# Side-chain edits in a minibinder against a ketosteroid isomerase-like protein

The target was a ketosteroid isomerase-like protein from Amycolatopsis.

Target sequence: MESTEIPGTATVAERYGAAWNAHDLDAIMALQGTDMVFRLHAAGFEPAVGAEAVRWQFAYFFRAWADMHFETTELSVGDELFINQYRFHATLVQPFPLHGEAVDPGGRVVVDGVDVITVVDGLVRTKDTYLDTLAMHRMLTAGRP

Starting binder sequence: SSFEESVEEFEGLSNDEVAEEAMRVIEKIEEAGSSSEEAFLIQELLSALNKGDREKAIEIAAKLREEAD

Co-folded model of the target and the binder:
Amino acid sequence: MESTEIPGTATVAERYGAAWNAHDLDAIMALQGTDMVFRLHAAGFEPAVGAEAVRWQFAYFFRAWADMHFETTELSVGDELFINQYRFHATLVQPFPLHGEAVDPGGRVVVDGVDVITVVDGLVRTKDTYLDTLAMHRMLTAGRP
Amino acid sequence: SSFEESVEEFEGLSNDEVAEEAMRVIEKIEEAGSSSEEAFLIQELLSALNKGDREKAIEIAAKLREEAD
């Protein structure tokens, strides 16, 4: 049987979340279009444009943050867009630039976040990530003199 | 200097080769445990590569290679 069925946006949202929580970069990239744009809305981060740049940026995050987990609290699905509201869990294992300073590794964060993701022809086209980076910074720097 | 030697090596590479070598330098630093200064430089390197700023990318990659030693 030949199948050319393009997955619906809800199916994409489920697969994309699963790929991130499995830390499966290849699966993530396979669910994204080649003209994908990723924006982390935090100071010091520029958009990653195109598959190669996006892969570099995501690989860097996986190396800096161990055990990343996106615990969905609400998923809102439209025809060509989904919004995933979640609690982000991760451990920082490399120094990481946040709010104008490199934050020392060793700390764990649990913060609210939201992804606004567009889907075109069954593939993620844009990903805009918003995290409570102030809470992250405070959690990672709480013991500093 | 070894910084100037690194810059010269990078300048002989294509844009794709610069990006591949820059990623290799980053991975090596992270395997050894990056410093605070290196964390900023790594993100600046990614930004330069994203923008297609070859000259800036080479400068940062060469600096990272030498500071890792």

All structures and binding outcomes described here were computed rather than measured.

## The target's Gly44 loop and Trp56

The first design made the edit S47N in the binder's third helix, where Ser47 lay against target Glu46. Computed binding went up sharply, and this design became the incumbent, the best so far and the basis for further edits. Asn47 hydrogen-bonded to the backbone of target Gly44 and Glu46 and also touched Phe45. Nearby, binder Gln43 gained a hydrogen bond to the backbone of target Ala43, and binder Asn50 gained one to target Gln57. The amide probably reached loop backbone groups that the shorter serine could not.

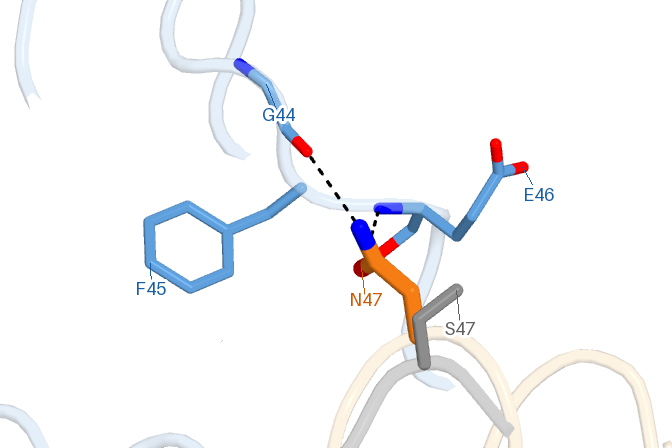
S47N beside target Gly44, Phe45 and Glu46, with the old side chain in gray, the new one in orange and target residues in blue. Here and below, any dashes link polar atoms that lie close in one sampled model; some don't hold up in repeat predictions, and the text doesn't count them.

In the second helix, M23Q replaced a methionine that rested on target Trp56. The edit was predicted to be damaging. Gln23 kept the contact, but a polar amide is likely a poorer partner for the indole ring than a hydrophobic thioether.

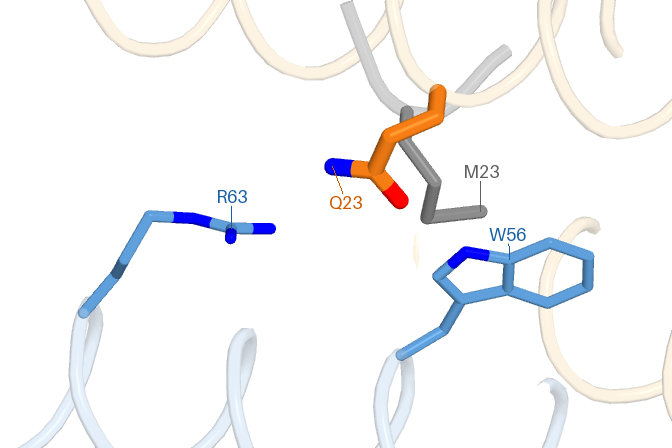
M23Q with target Trp56 and Arg63.

## Along the target's Gln94–Asp104 stretch

Binder Ser36, early in the third helix, only grazed target Pro95, Ala102 and Asp104. With S36T, computed binding went down. Thr36 fitted more closely against Pro95 and Ala102, so the contacts did not explain the loss, although β-branched residues tend to sit less well in helices.

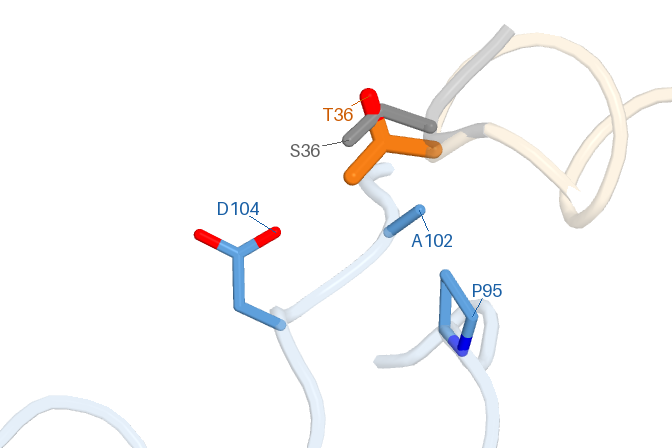
S36T with target Pro95, Ala102 and Asp104.

G33A added a methyl group in the loop between the binder's second and third helices, where glycine brushed target Gln94. This was predicted to be severely damaging. Ala33 made the same faint contact, while the distant hydrogen bond from binder Asn50 to target Gln57 disappeared. The turn may need a backbone conformation that glycine adopts more easily.

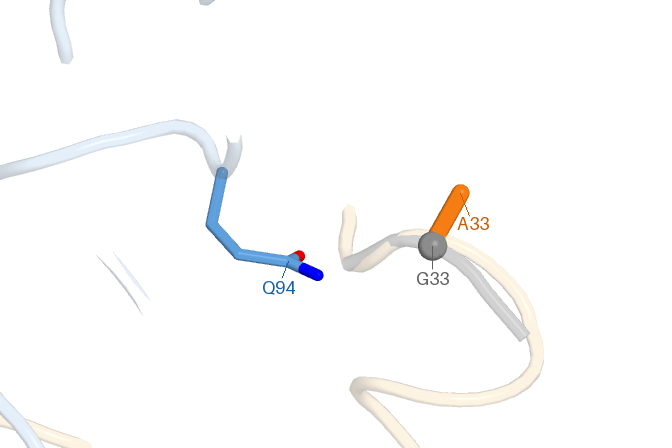
G33A near target Gln94.

The next design combined S36K and F40L. Ser36 had made only its marginal contacts, whereas Phe40 covered target Pro97, Gly100, Glu101 and Ala102. The pair was predicted to be advantageous, and both edits joined S47N in the incumbent. Lys36 lay along target Ala102 and Asp104 and formed a salt bridge with the latter, while Leu40 kept the phenylalanine's partners except Gly100. The new charge pair was a plausible source of the gain, but neither edit was tested alone.

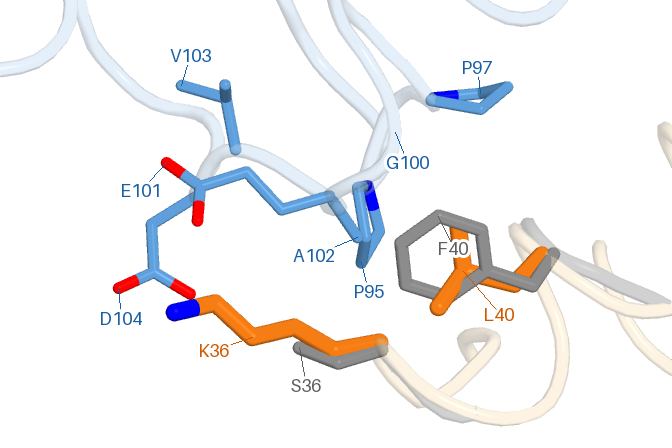
S36K and F40L along target Pro95, Pro97 and Gly100 through Asp104.

Back in the binder's loop, S34R replaced a serine that hydrogen-bonded to target Gln94. Computed binding fell. Arg34 spread over target Tyr60, Gln94 and Pro95 and made hydrogen bonds to the latter two, while binder Glu30 lost its packing against Gln94. The bulky side chain may have crowded its neighbor, and its extra contacts evidently did not compensate.

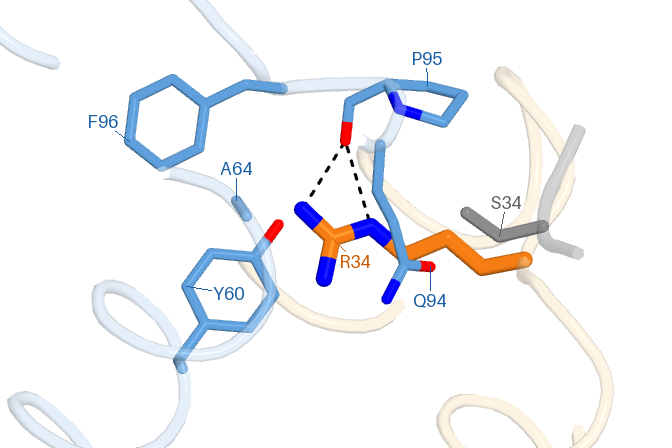
S34R among target Tyr60, Ala64, Gln94, Pro95 and Phe96.

## Around the target's Glu46, Arg63 and Phe45

Binder Lys51 lay against target Glu46 until K51L removed its charge. The model predicted this edit to be damaging. Leu51 still touched Glu46 but offered the carboxylate no electrostatic partner, a likely cost. Some polar contacts elsewhere also lapsed, including the salt bridge between binder Glu27 and target Arg63.

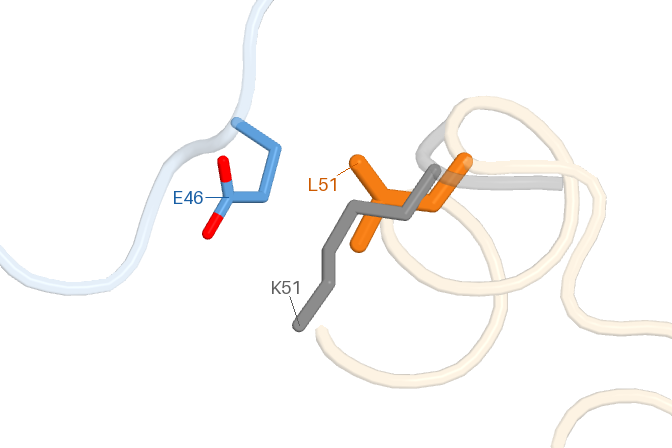
K51L next to target Glu46.

E27K and E30D together altered two binder glutamates that formed salt bridges with target Arg63. Glu30 also touched target Gln94 and made a backbone hydrogen bond with it. The combination was predicted to be tolerated, but with no gain the incumbent stayed. Lys27 lay against Arg63 without a salt bridge, whereas Asp30 kept its bridge, hydrogen-bonded to Gln94 and reached target Tyr60. One acidic partner for Arg63 may have been enough.

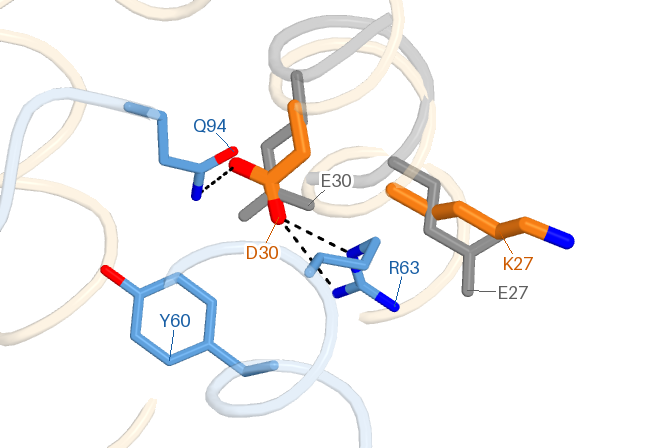
E27K and E30D with target Tyr60, Arg63 and Gln94.

Q43P placed proline within the binder's third helix, where Gln43 hydrogen-bonded to the backbone of target Ala43 and contacted Phe45 and Pro97. Computed binding declined. Pro43 retained both packing partners but lost the hydrogen bond. Lacking a backbone NH, it may also have distorted the helix, consistent with lost contacts at binder Lys36, Asn47 and Asn50.

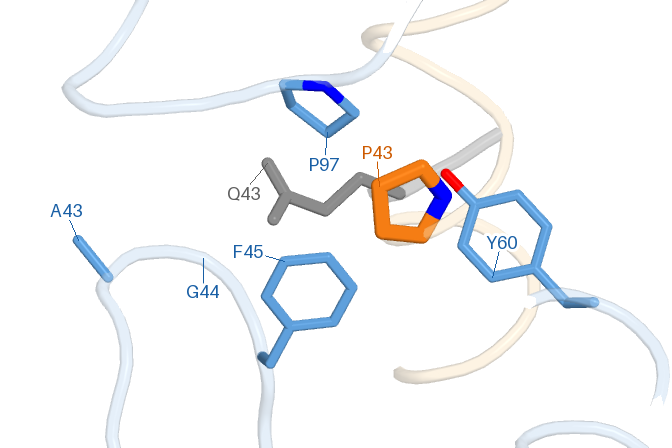
Q43P with target Ala43, Gly44, Phe45, Tyr60 and Pro97.

E30L exchanged binder Glu30, the partner of target Arg63 and Gln94, for a hydrophobic residue. Computed binding was essentially unchanged, and the edit was not kept. Leu30 touched both residues and target Tyr60, and the backbone hydrogen bond with Gln94 survived. Binder Glu31 formed a new salt bridge with Arg63, which probably offset the one removed.

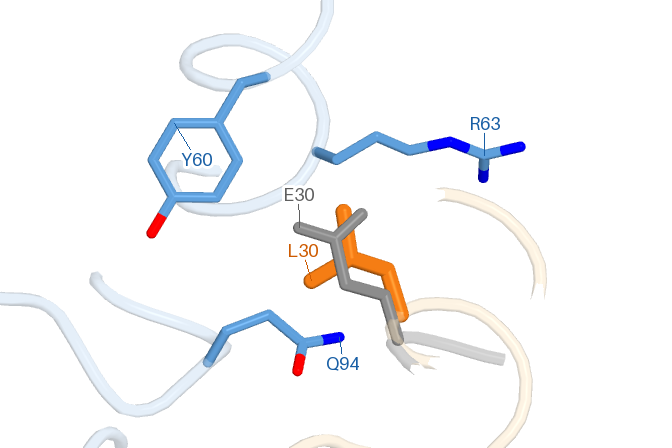
E30L with target Tyr60, Arg63 and Gln94.

Another design, Q43Y, put an aromatic ring in place of the glutamine that linked target Ala43, Phe45 and Pro97. It was predicted to be tolerated, without displacing the incumbent. Tyr43 hydrogen-bonded to the backbone of target Ala43 and Gly44 and kept the packing, though binder Leu40 lost touch with Pro97. Tyrosine, unlike proline, could apparently fill glutamine's role as a hydrogen-bonding partner for the loop.

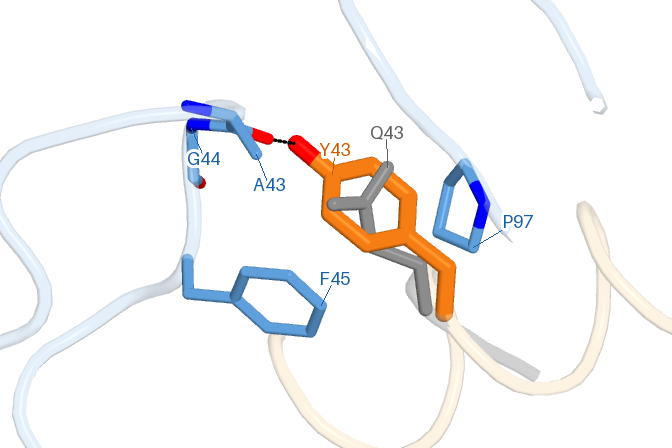
Q43Y with target Ala43, Gly44, Phe45 and Pro97.

## The target's acidic residues and neighboring surfaces

K36F replaced the binder lysine that lay along target Ala102 and paired with Asp104. Computed binding dropped steeply. Phe36 contacted target Pro95, Ala102 and Asp104, but the salt bridge was gone, as were the hydrogen bonds from binder Glu30 and Ser34 to target Gln94. Together with the threonine result, this suggested that the site rewarded positive charge rather than added packing.

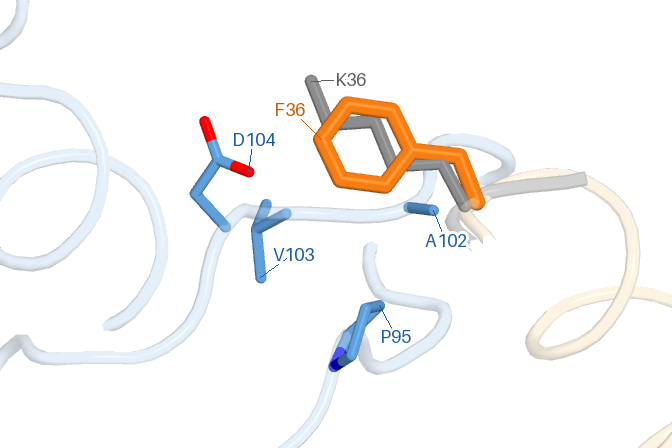
K36F with target Pro95, Ala102, Val103 and Asp104.

K51R offered a different basic group where binder Lys51 touched target Glu46. The edit was predicted to be tolerated, and the incumbent was retained. Arg51 formed a salt bridge with Glu46. Since lysine and arginine performed alike while leucine did worse, nearby positive charge seemed to matter more than a particular bridge geometry.

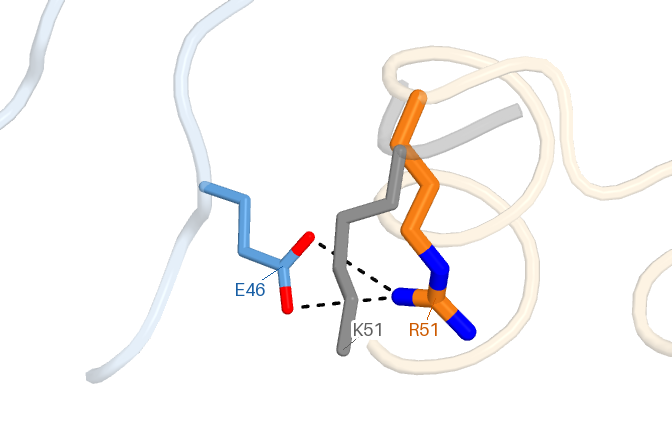
K51R next to target Glu46.

Binder Leu46, which rested on target Tyr60, was swapped for its isomer in L46I. Computed binding held level, so leucine stayed. Ile46 touched target Phe45 as well as Tyr60, but a side chain of equal size and similar hydrophobicity probably buried much the same surface.

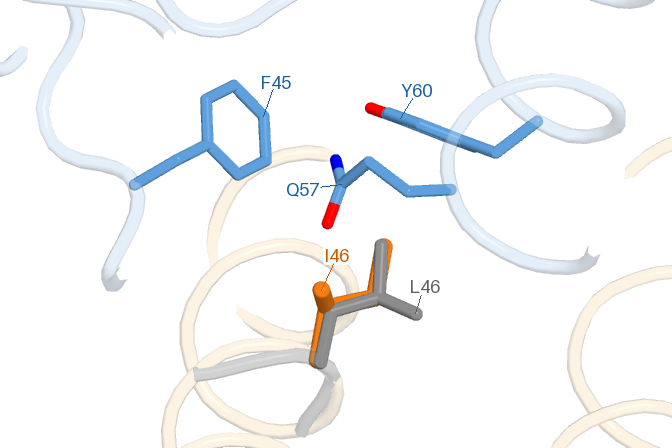
L46I with target Phe45, Gln57 and Tyr60.

## The target's Gly44 loop, Pro95 and Tyr60

N47L removed the binder amide that hydrogen-bonded to the backbone of target Gly44 and Glu46 and lay against Phe45 and Glu46. The substitution was predicted to be damaging. Leu47 kept only the contact with Glu46, and binder Gln43 lost its hydrogen bond to target Ala43. Leucine resembles asparagine in size, which pointed to the missing polar group as the cause.

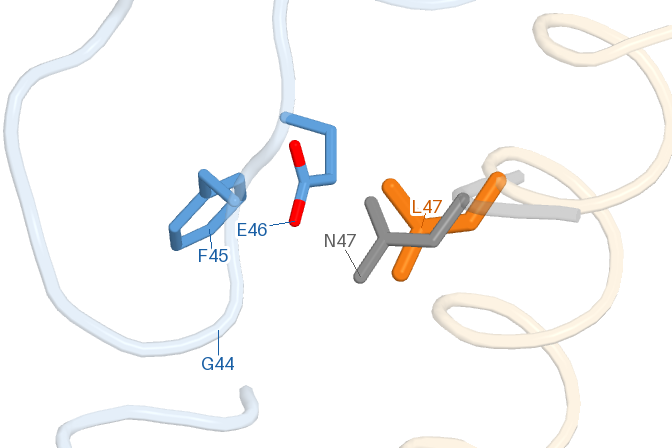
N47L with target Gly44, Phe45 and Glu46.

N47M set a longer, flexible side chain in place of the same loop-binding asparagine. Computed binding went down. Met47 preserved the packing against target Phe45 and Glu46 but made neither backbone hydrogen bond, and binder Gln43 again lost its bond to target Ala43. Packing alone seemed unable to replace this polar network.

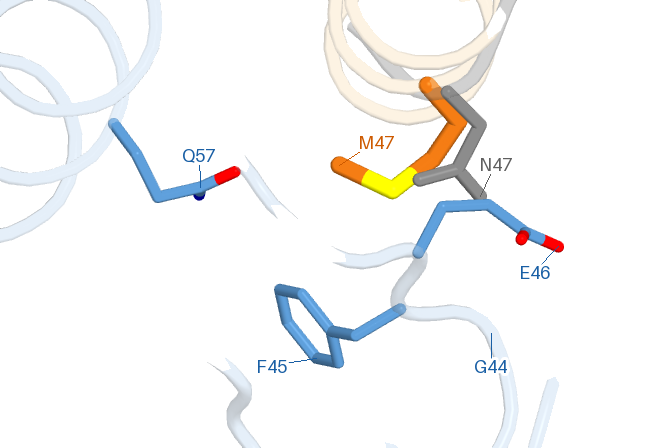
N47M with target Gly44, Phe45, Glu46 and Gln57.

In the binder's loop, Ser35 made only glancing contact with target Pro95. S35T was predicted to be tolerated but brought no benefit and was set aside. Thr35 remained just as peripheral, so its methyl group likely had little to act on.

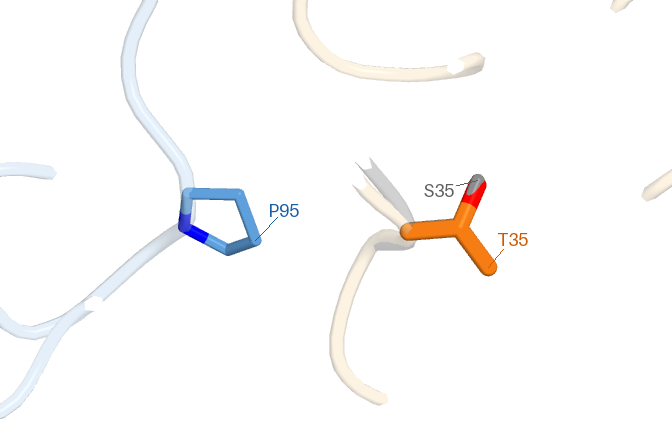
S35T near target Pro95.

One design paired L40I with L46K, changing the binder leucines that contacted, respectively, target Pro97, Glu101 and Ala102, and target Tyr60. Together they were predicted to be strongly damaging. Ile40 kept its partners, but Lys46 scarcely reached target Gln57 and Tyr60. The binder's second helix also lost the contact of Ala19 with target Trp56 and the salt bridge of Glu27 with target Arg63. A charge at a hydrophobic contact was the likelier cause, although the edits were not separated.

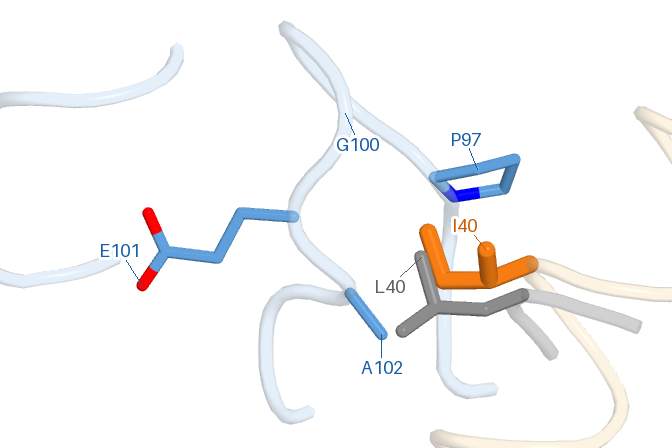
L40I with target Pro97, Gly100, Glu101 and Ala102.

L46F enlarged the binder leucine that sat on target Tyr60. Computed binding rose, and this design became the incumbent. Phe46 contacted target Phe45, Trp56, Gln57 and Tyr60, probably filling a largely aromatic patch that leucine and isoleucine had only partly covered. The gain came despite binder Glu20 approaching the like-charged target Glu52 and binder Ser34 losing its hydrogen bond to target Gln94.

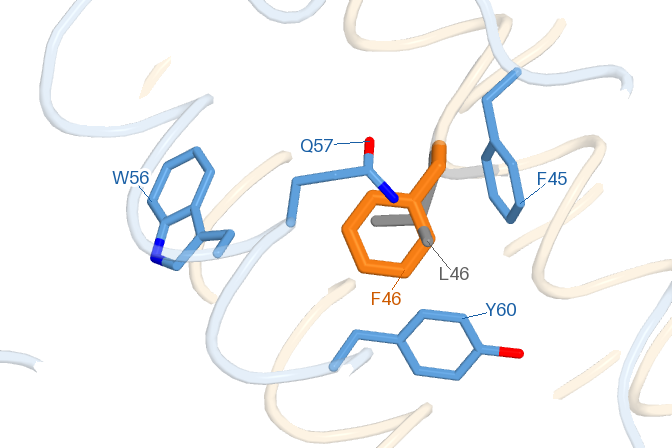
L46F among target Phe45, Trp56, Gln57 and Tyr60.

## What the predictions favor at this interface

The best design overall carried S36K, F40L, L46F and S47N. Its computed binding was far above that of the starting binder, and its interface was predicted with confidence.

Final binder sequence: SSFEESVEEFEGLSNDEVAEEAMRVIEKIEEAGSSKEEALLIQELFNALNKGDREKAIEIAAKLREEAD

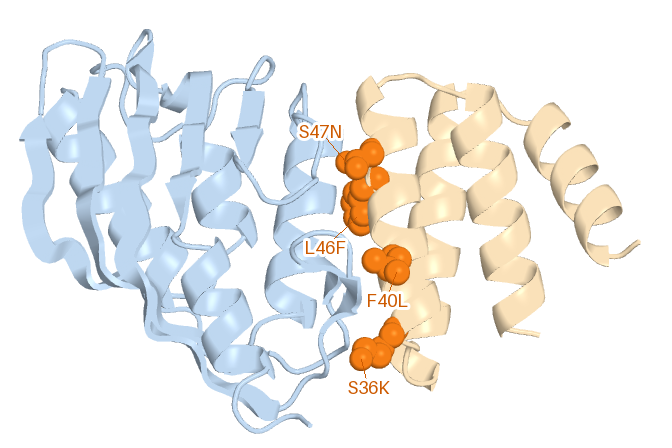
The final complex, with the target in pale blue, the binder in pale orange and side chains that differ from the start as orange spheres.

The predictions favor a binder whose third helix matches each target surface with its own chemistry. Position 47 does best with asparagine, which hydrogen-bonds to the backbone of the target's Gly44 loop, supported by glutamine or tyrosine at binder position 43. Position 46 prefers phenylalanine against target Phe45, Trp56 and Tyr60, while methionine at binder position 23 gives Trp56 another hydrophobic partner. Positive charge suits the target's acids, with lysine at binder position 36 facing Asp104 and lysine or arginine at 51 facing Glu46. Leucine at binder position 40 fits over target Pro97 and Ala102, though its own contribution is unresolved. Target Arg63 accepted several arrangements, each retaining an acidic partner.

The predictions argue against hydrophobic replacements at binder positions 36, 47 and 51, threonine at 36, glutamine at 23, proline at 43 and, less certainly, lysine at 46. They also favor leaving the binder's Gly33 and Ser34 small. Additional contacts alone were no guarantee of better computed binding.